Heavy and light chain mutations in an antibody Fv against a bacterial HPt domain-containing protein

The target is an HPt domain-containing protein from Bacteria, and the sequence shown may be one domain of it: MTERPRPIFSLREDDVEFEDHIDHFVIHLGEAVDALQDAEAANDQDLLDDLSTSMATEAAEAGYPDLDKLARRVRRAAQQADKLAIQQSLIELTDLSRRVRLGHRGAA
The binder is an antibody Fv, and its starting heavy and light chains were: VH: QVQLVQSGAEVKKPGSSVKVSCKASGGTFSRFAISWVRQAPGQGLEWMGSIIIKDGTTNYAQKFQGRVTITADESTSTAYMELSSLRSEDTAVYYCARMLGSALSHWGQGTLVTVSS VL: DIQMTQSPSSVSASVGDRVTITCRASQGNIPFPNWYQQKPGKAPKLLIYATDNLQSGVPSRFSGSGSGTDFTLTISSLQPEDFATYYCQQDYTTTTFGQGTKVEIK

A model of the two together, with the target as the first chain:
Amino acid sequence: MTERPRPIFSLREDDVEFEDHIDHFVIHLGEAVDALQDAEAANDQDLLDDLSTSMATEAAEAGYPDLDKLARRVRRAAQQADKLAIQQSLIELTDLSRRVRLGHRGAA
Amino acid sequence: QVQLVQSGAEVKKPGSSVKVSCKASGGTFSRFAISWVRQAPGQGLEWMGSIIIKDGTTNYAQKFQGRVTITADESTSTAYMELSSLRSEDTAVYYCARMLGSALSHWGQGTLVTVSS
Amino acid sequence: DIQMTQSPSSVSASVGDRVTITCRASQGNIPFPNWYQQKPGKAPKLLIYATDNLQSGVPSRFSGSGSGTDFTLTISSLQPEDFATYYCQQDYTTTTFGQGTKVEIK
């Protein structure tokens, strides 16, 4: 089975007032994931903690509980200085961010 | 609130096709993804496939590839599932369901399709 | 395809009992299965999404947990209206459901 992961949709898709918020979050999601990866490569555990905390909060607000959970997993691994756990959770987070972009489509 | 209302029950002969409709109200249909799930009498849930409304992308379970076609009409906010070459084992209740997150958050009432000779 | 195996296939319990239903994935690290309740003659209803998030309107006696390959739905104090069949579901590359667990109340 080499099929692509399926898209994930925001829990807030029907909330017109949140449409711009979701768009903004998804548009900047790639940059946020890149920043986490850069912080890991630099072994900057304080920055990993800060960035993962911000992503968890923003993902929850944008209606992506799966991203929220994975960001919190990165944060816990960073707080424990567990490099293998950080690397593994970032791989999963990167994959999940791709699923979020697939579900949103049209994010500029 | 999002609601999904399906077409009525159908009785079909083997070898024919059935097309079930699923009309959405509430929400913004173009942002929906719709899955179709069936349930034979006394059996569990079986996913058939899905469609992302905005771009028409479909994904089908391997078991149904070649027999199922899922479509949508944005002007009527309606999704359709067509299953061809019907057999008696296709007798089931067919559900449409709207995806939010990775979950099937809103379900239609179901459409019984009976295939009998 | 990732297969989801539920156990037990059925359980008979009394009002007030704690009921635990497990779901095991055929591959590890699937993210965040969902749980559904289905009463006879009705469409399934989403109970829990993303492993442990309670859907709006669902009583707090329902909870979810788990990680890796093993996931659990718990009903802390069984009520008569909880007579139903429960399904877990994953949605990684395809969507698959567990085979269902029927909960019967005496």
């Amino acid at each position: 089975m080499t099929e692509r992961p399926r898209p994930i949709f925001s829990l807030r898709e029907d909330d017109v007032e949140f449409e711009d918020h979701i768009d903004h979050f998804v548009i900047h999601l790639g940059e946020a994931v890149d920043a986490l990866q850069d912080a890991e490569a630099a072994n900057d555990q304080d920055l990993l903690d800060d960035l993962s905390t911000s992503m968890a909060t923003e993902a929850a607000e944008a209606g992506y509980p799966d991203l929220d959970k994975l960001a919190r997993r990165v944060r816990r691994a960073a707080q424990q200085a567990d490099k293998l756990a950080i690397q593994q959770s970032l791989i999963e987070l990167t994959d999940l961010s791709r699923r979020v972009r697939l579900g949103h489509r049209g994010a500029a | 609130q999002v609601q999904l209302v399906q077409s009525g029950a159908e009785v079909k002969k083997p070898g024919s096709s059935v097309k079930v409709s699923c009309k959405a109200s509430g929400g913004t249909f173009s942002r929906f993804a719709i899955s179709w799930v069936r349930q034979a009498p006394g059996q569990g849930l079986e996913w058939m496939g899905s469609i992302i409304i905005k771009d028409g992308t479909t994904n089908y379970a391997q078991k149904f590839q070649g027999r199922v076609t899922i479509t949508a009409d944005e002007s009527t906010s309606t999704a359709y599932m067509e299953l061809s070459s019907l057999r008696s084992e296709d007798t089931a209740v067919y559900y449409c369901a709207r995806m939010l997150g990775s979950a099937l958050s809103h379900w239609g009432q179901g459409t019984l399709v009976t295939v009998s000779s | 395809d990732i297969q989801m195996t539920q156990s037990p296939s059925s359980v008979s319990a009394s009002v007030g009992d704690r009921v635990t239903i497990t779901c095991r994935a055929s591959q590890g690290n699937i993210p965040f299965p969902n749980w559904y309740q289905q009463k006879p003659g009705k469409a399934p209803k989403l109970l829990i999404y993303a492993t442990d998030n309670l859907q709006s309107g669902v009583p707090s006696r329902f909870s979810g947990s788990g990680s890796g390959t093993d996931f659990t739905l718990t009903i802390s104090s069984l009520q008569p209206e909880d007579f139903a069949t429960y399904y877990c579901q994953q949605d990684y590359t395809t969507t698959t459901f567990g085979q269902g667990t029927k909960v019967e109340i005496k």

The site had three parts: a loop near the target's start (R4, R6, P7, I8, F9, S10, L11, E13, D14), helix faces (P65, D66, K69, L70, R73, E92, R99, L102, G103) and the tail (H104, R105, A107, A108). Arginines and lysines were scattered around a greasy strip of P7, F9, L11 and P65. In the starting model, heavy A33, I52 and M99 lay against F9, heavy D55 paired with R105, light D52 paired with K69, and light D91 paired with R6. Residues are numbered sequentially along each chain.

Nobody measured binding here; both the structures and the effects described were computed by a structure prediction model. Each round is compared with the baseline, the best design up to that point.

Round 1 combined G to L at heavy position 101 (CDR-H3), N to L at light position 29 (CDR-L1) and Y to L at light position 49 (framework). G101 shared a backbone-to-backbone hydrogen bond with F9, N29 lay loosely near E92, and Y49 rested on L11 and P65. The set was predicted to destabilize the complex, and the baseline stayed. L101 kept the F9 bond and reached F9, L11, Y64 and P65, while L49 kept only L11. Light N53 lost its hydrogen bond to K69, which may have contributed.

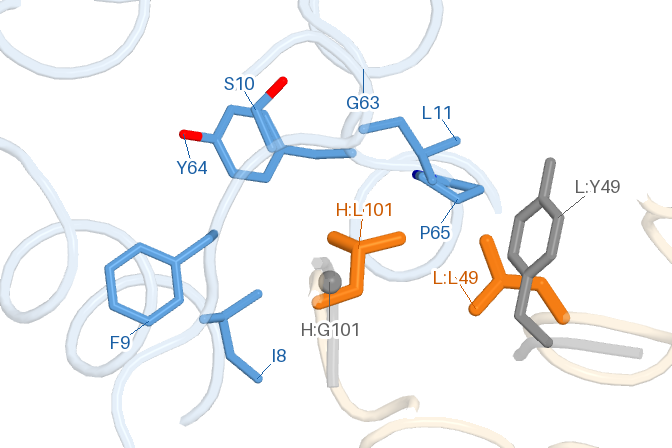
Heavy G101L and light Y49L near target residues I8, F9, S10, L11, G63, Y64 and P65, with old side chains gray, new ones orange and the target blue. The close-ups each come from a single predicted structure, whose polar contacts are dashed; the text counts only contacts that most of the models share.

Round 2 paired A to W at light position 50 (CDR-L2) with T to I at light position 94 (CDR-L3). A50 sat against P65, and T94 was loosely placed by E3 and R6. The pair was predicted to strongly destabilize the complex, so neither mutation was kept. The model gave no pose reliable enough to read new contacts from. Tryptophan is far larger than alanine, and may not have fitted beside P65.

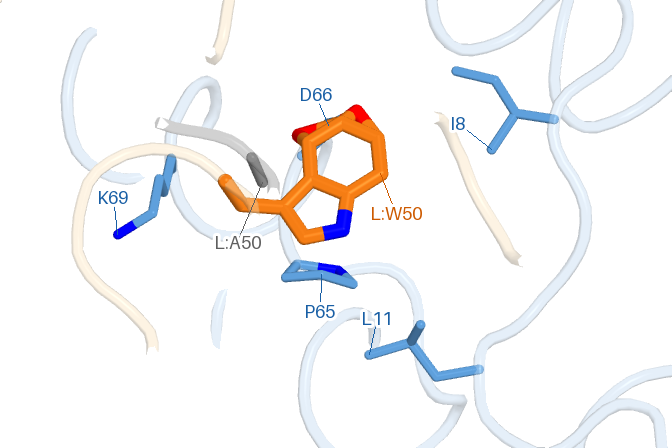
Light A50W near target residues I8, L11, P65, D66 and K69.

Round 3 joined G to L at heavy position 101 with A to K at light position 50. In the baseline these were the glycine bonded through its backbone to F9 and the small alanine against P65. Again the prediction was a strongly destabilized complex, and the baseline was unchanged. No trustworthy pose emerged here either. Lysine, too, is much longer than alanine, so lack of room is a plausible reason, though the two mutations were not separated.

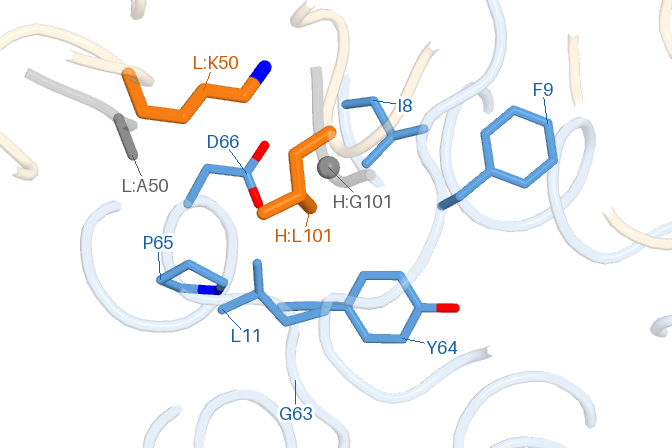
Heavy G101L and light A50K near target residues I8, F9, L11, G63, Y64, P65 and D66.

Round 4 brought K to R at heavy position 54, D to N at heavy position 55 (both CDR-H2) and P to T at light position 31 (CDR-L1). K54 lay near R105 and G106 without much contact, D55 made a salt bridge with R105, and P31 grazed R99. Together they were predicted to stabilize the complex, and all three entered the baseline. R54 now lay along R105, while N55 and T31 had no lasting contact. Losing a salt bridge does not explain a gain; a new one between light D91 and R99 may have helped.

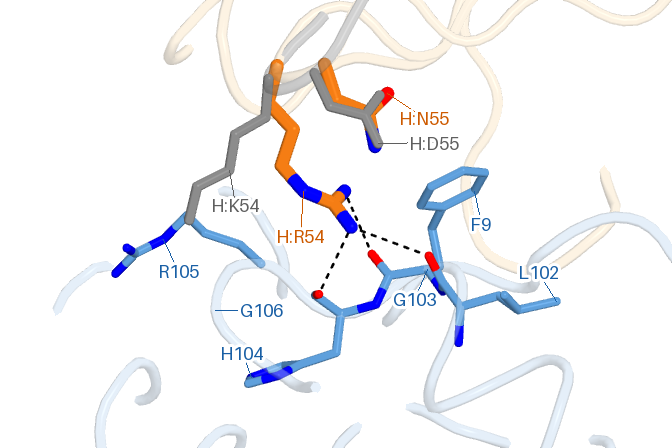
Heavy K54R and D55N near target residues F9, L102, G103, H104, R105 and G106.

Round 5 put I to V at heavy position 53 (CDR-H2) alongside Y to G at light position 92 (CDR-L3). I53 had no lasting target contact. Y92 touched P5, D95 and R99, with hydrogen bonds to D95 and, backbone to backbone, to R6. This pair was predicted to stabilize the complex and was carried forward. V53 also made no lasting contact, and G92 only brushed R6 and R99. On contacts alone the gain is surprising, though heavy R31 now reached R105 and heavy S102 formed a hydrogen bond to D66.

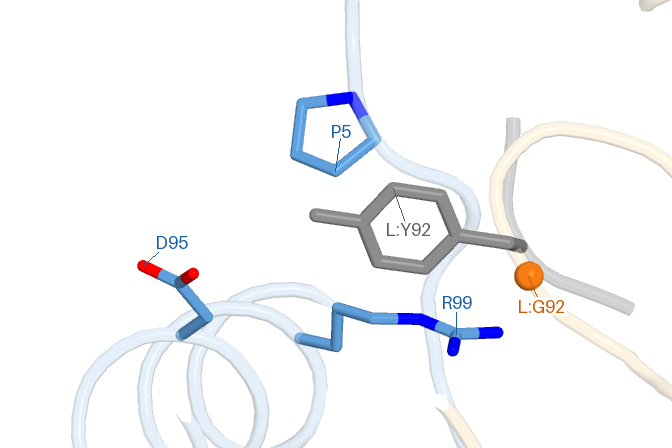
Light Y92G near target residues P5, D95 and R99.

Round 6 changed two neighbors in CDR-H3: G to N at heavy position 101 and S to Y at heavy position 102. G101 held its backbone bond to F9, and S102 its hydrogen bond to D66. The complex was predicted to be strongly destabilized, and the baseline stood. With no dependable pose, the new contacts are unknown. Both new side chains are bigger than the old ones, so crowding is a reasonable guess.

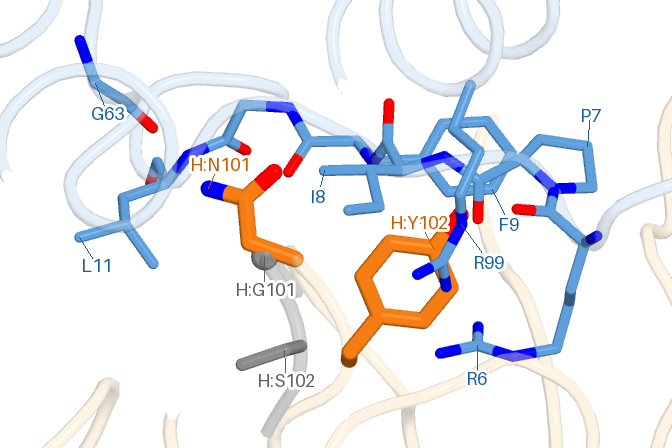
Heavy G101N and S102Y, laid onto the earlier design's pose, near target residues R6, P7, I8, F9, S10, L11, G63 and R99.

Round 7 consisted of R to K at heavy position 31 (CDR-H1), N to D at light position 29 and T to D at light position 93 (CDR-L3). R31 made a salt bridge with E19 and touched E13, but also lay close to the like-charged R105. N29 leaned on R73, and T93 on E3. The trio was predicted to destabilize the complex and was dropped. K31 kept E13 and E19, D29 gained a backbone hydrogen bond to R73, and D93 was left with a slight contact to R6. D29 also came near E92, and repulsion between the two acids may have cost something.

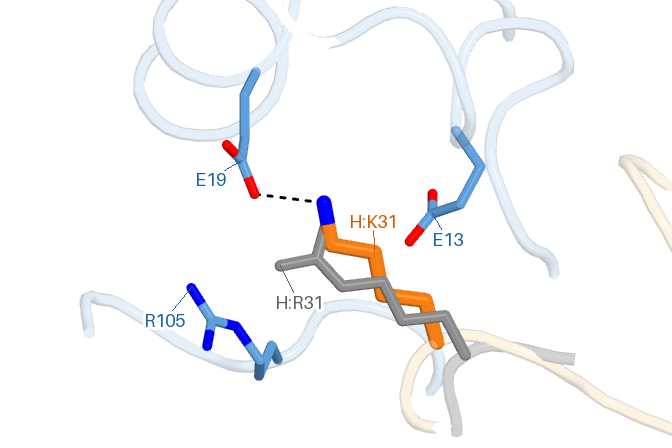
Heavy R31K near target residues E13, E19 and R105.

Round 8 altered the light chain only, with Y to H at position 49 and D to Y at position 91 (CDR-L3). Y49 covered L11 and P65; D91 made salt bridges with R6 and R99 and a backbone hydrogen bond to R99. The model expected strong destabilization, and neither mutation was kept. H49 held L11 but not P65. Y91 lay on R6, P7 and I8, with a hydrogen bond to the backbone of P7, and retained the backbone bond to R99. Removing a negative charge from between two arginines is the likeliest cost.

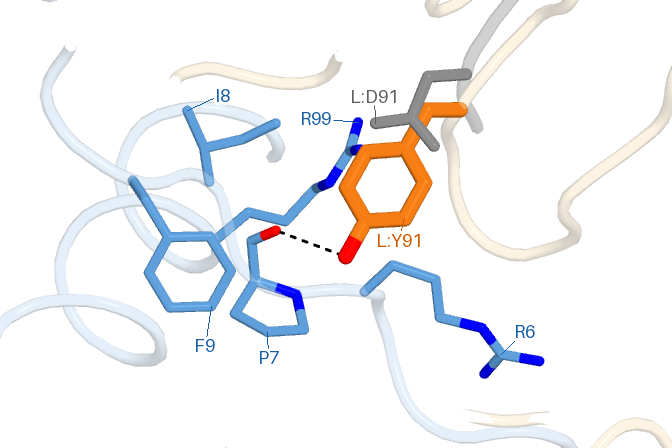
Light D91Y near target residues R6, P7, I8, F9 and R99.

Round 9 placed A to E at heavy position 33 (CDR-H1) with S to T at heavy position 102. A33 rested on F9, and S102 had a hydrogen bond to D66. These two were predicted to stabilize the complex, and both joined the baseline. E33 kept F9 and added a salt bridge with R6; T102 kept its bond to D66 and also touched I8. An acid facing R6 is a natural match, but the round does not show which mutation mattered more.

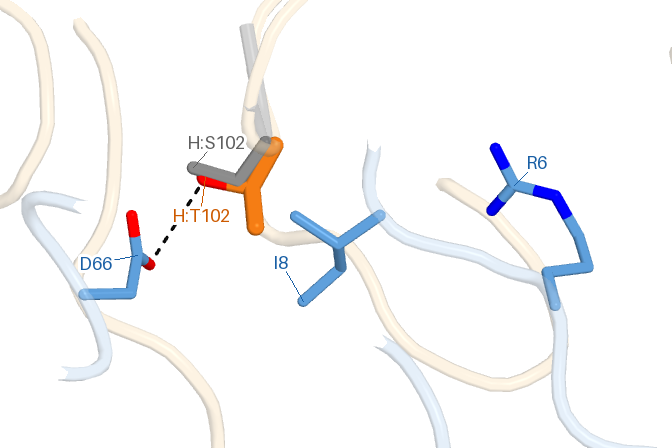
Heavy S102T near target residues R6, I8 and D66.

Round 10 saw M to W at heavy position 99 (CDR-H3) and T to E at light position 95 (CDR-L3). Each old residue had only a light contact with R6. The prediction was strong destabilization, leaving the baseline as it was. W99 lay against R6 and E95 made a salt bridge with it, yet heavy S50, heavy N59 and light D91 all lost their contacts with that arginine. The new partners may simply have drawn R6 away from the old ones.

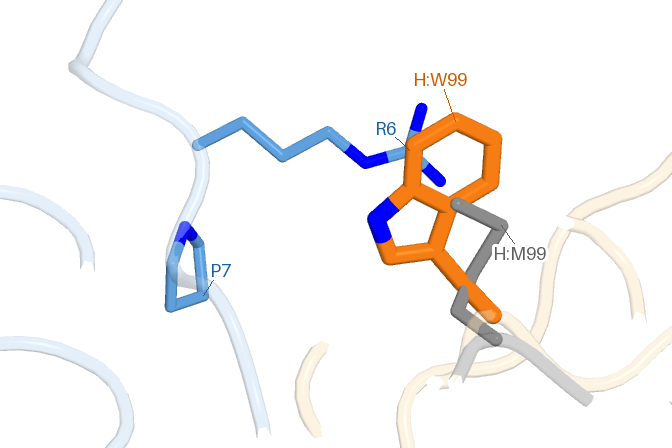
Heavy M99W near target residues R6 and P7.

Round 11 again included R to K at heavy position 31, now with N to D at light position 53 (CDR-L2) and T to G at light position 93. R31 paired with E19 and touched E13, N53 had a hydrogen bond to K69, and T93 lay on E3. The complex was predicted to be destabilized, and the mutations were discarded. K31 still paired with E19, D53 made a salt bridge with K69, and G93 formed a backbone-to-backbone bond with R6. Hydrogen bonds to R6 from heavy S50 and light G92 disappeared, which may have offset these gains.

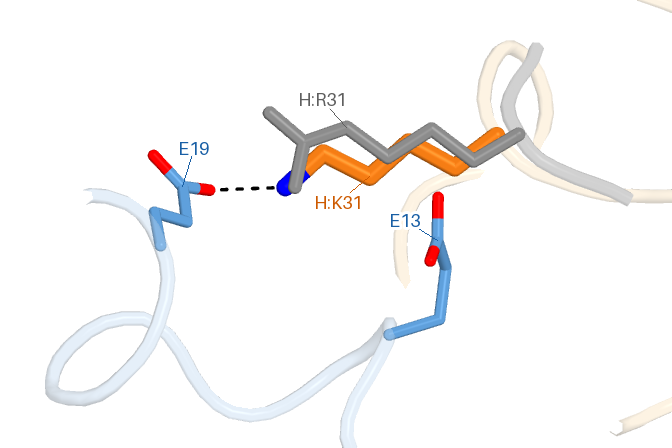
Heavy R31K near target residues E13 and E19.

Round 12 introduced two aromatics: N to W at heavy position 59 (CDR-H2) and G to F at heavy position 101. N59 touched R6, and G101 had its backbone bond to F9. Strong destabilization was predicted, and the baseline held. W59 spread over R4, R6 and P7, with a hydrogen bond to the backbone of R4, while F101 kept the F9 bond and reached L11 and P65. However, S50 lost R6 and T102 lost D66, perhaps because the added bulk shifted the heavy chain.

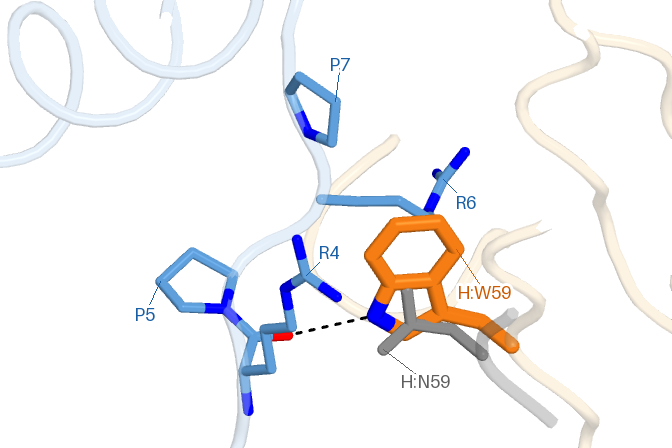
Heavy N59W near target residues R4, P5, R6 and P7.

Round 13 grouped R to Q at heavy position 31, L to F at heavy position 100 (CDR-H3) and G to E at light position 28 (CDR-L1). R31 had its salt bridge with E19, L100 sat loosely among F9, S10, L11 and E13, and G28 was near E92. The group was predicted to strongly destabilize the complex and went no further. Q31 moved to R105, F100 covered L11, E13 and D14, and E28 formed a salt bridge with R73. Uncharged glutamine could not replace the salt bridge to E19, one probable loss among several changes.

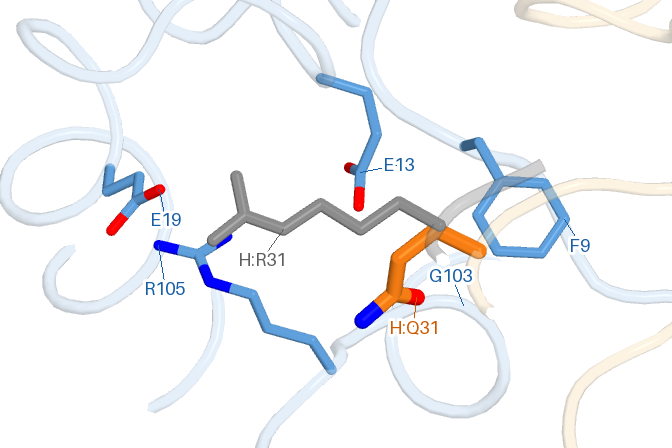
Heavy R31Q near target residues F9, E13, E19, G103 and R105.

Round 14 made T to N at light position 31 and Y to I at light position 49. T31 had no lasting contact, and Y49 lay on L11 and P65. Predicted stability was about the same, so the baseline was not replaced. N31 came loosely near D66, L96 and R99, and I49 kept L11 but not P65. A greasy isoleucine still suits L11, which may be why little changed.

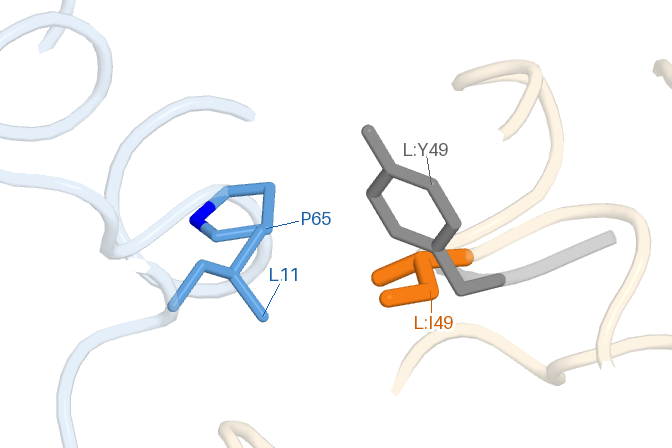
Light Y49I near target residues L11 and P65.

Round 15 brought together E to Y at heavy position 33, I to L at light position 30 (CDR-L1) and G to H at light position 92. E33 made a salt bridge with R6 and touched F9, I30 had no lasting contact, and G92 had a backbone hydrogen bond to R6. The combination was predicted to stabilize the complex, and all three mutations were carried forward. Y33 made a hydrogen bond to R6 and lay on P7 and F9, L30 reached E92, and H92 had a backbone bond to R99 instead. Tyrosine offers both an aromatic face and a polar group, a plausible fit for this mixed patch.

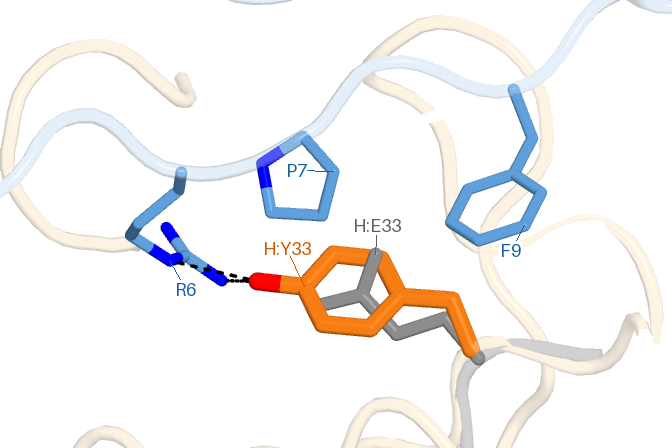
Heavy E33Y near target residues R6, P7 and F9.

Round 16 altered three light chain positions: N to Q at 29, D to E at 52 (CDR-L2) and D to N at 91. N29 held R73 by contact and a backbone hydrogen bond, D52 made a salt bridge with K69, and D91 paired with both R6 and R99. The outcome was a predicted destabilization, and the baseline stayed. Q29 only skimmed E92, E52 kept its salt bridge, and N91 was left with a hydrogen bond to R99. Asparagine carries no charge, so losing both salt bridges is a likely part of the cost.

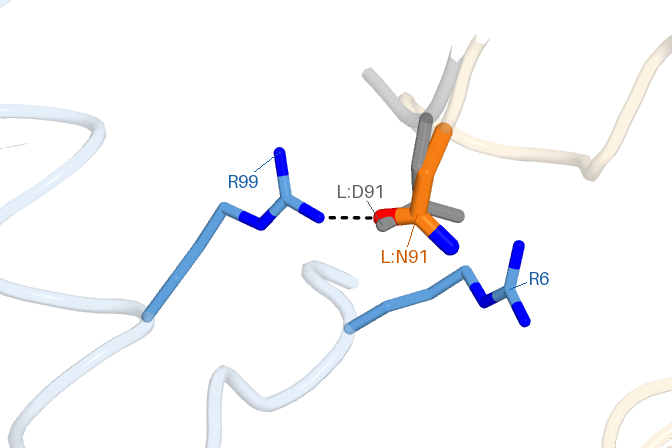
Light D91N near target residues R6 and R99.

Round 17 took R to K at heavy position 31 together with N to I at light position 29 and F to L at light position 32 (CDR-L1). R31 touched E13 close to R105, N29 held R73, and F32 covered D66, K69, L70 and R73. This set was predicted to destabilize the complex and was not adopted. K31 made a salt bridge with E19, I29 shifted to E92, and L32 kept only D66 and K69. Leucine is smaller than phenylalanine and flat in no part, which may explain the reduced coverage.

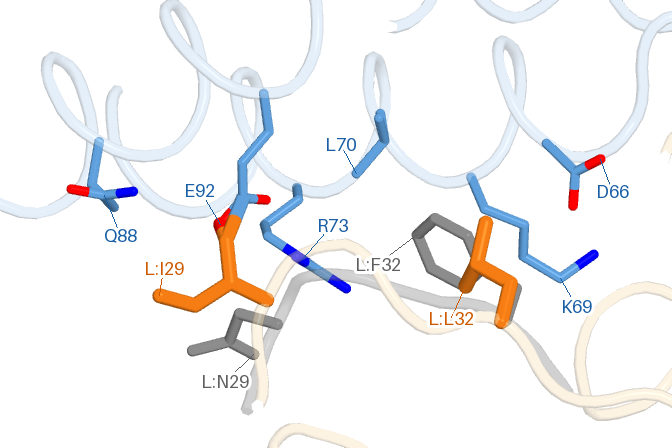
Light F32L and N29I near target residues D66, K69, L70, R73, Q88 and E92.

Round 18 matched T to I at heavy position 57 (CDR-H2) with T to P at light position 94. T57 was lightly placed by R4, and T94 by R6. The model predicted about the same stability, and the baseline was retained. I57 settled on R4, and P94 still had only a slight contact with R6. Light D91, H92 and T93 gained backbone hydrogen bonds to R6, while heavy Y33 and W47 lost their contacts with it, so gains and losses may have balanced.

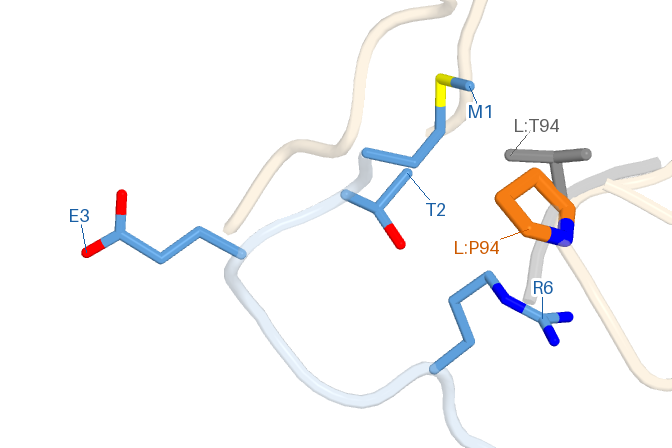
Light T94P near target residues M1, T2, E3 and R6.

The best design overall was therefore the one from round 15, predicted to be far more stable in complex than the start, with a confidently modelled interface. Its chains were: VH: QVQLVQSGAEVKKPGSSVKVSCKASGGTFSRFYISWVRQAPGQGLEWMGSIIVRNGTTNYAQKFQGRVTITADESTSTAYMELSSLRSEDTAVYYCARMLGTALSHWGQGTLVTVSS VL: DIQMTQSPSSVSASVGDRVTITCRASQGNLTFPNWYQQKPGKAPKLLIYATDNLQSGVPSRFSGSGSGTDFTLTISSLQPEDFATYYCQQDHTTTTFGQGTKVEIK

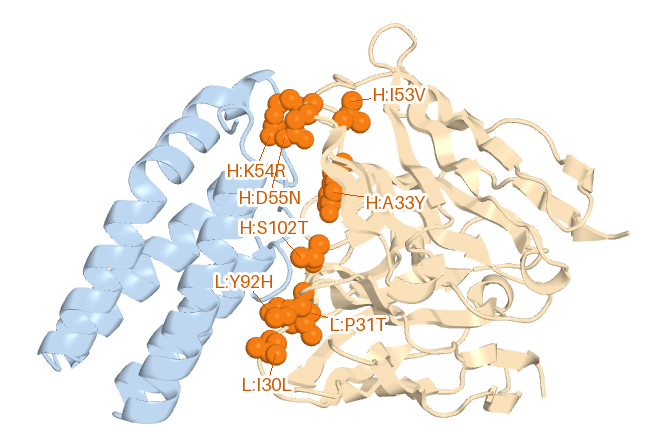
The whole final complex, with the target pale blue, the binder pale orange and the side chains that differ from the start shown as orange spheres.

For this target, the predictions favor a binder that handles R6 and R99 with charge and polarity while covering the strip from P7 to L11. Light position 91 should be an acid: D91 paired with both arginines, and the versions with Y and N both fared worse, though always alongside other mutations. Heavy position 33 seems to want a side chain that serves R6 and F9 together; E and then Y each came in with a gain, shared with other mutations.

Heavy position 101 is best left as glycine, beside F9. Leucine, asparagine and phenylalanine all came with losses, even where the backbone bond survived. Light position 50 likewise favors small alanine against P65, since W and K both accompanied large losses. T at heavy position 102, touching I8 and D66, came with a gain, whereas Y there came with a large loss. Bulky aromatics at heavy positions 59, 99 and 100 are also best avoided, with the same caution that none was tried alone.

Toward the helices, light F32 gives broad cover over D66, K69, L70 and R73, and light D52 and N53 hold K69. Light N29 is worth keeping near R73, since L, D, Q and I all appeared in losing sets. Heavy R31 is also the safer choice by E13 and E19; K failed three times in company although it could still pair with E19, so the contacts do not say why. Light position 49 is more forgiving: Y covers L11 and P65, and I was about as good, but L and H came with losses. Above all, a new contact with R6 is not a gain if it costs the ones already there.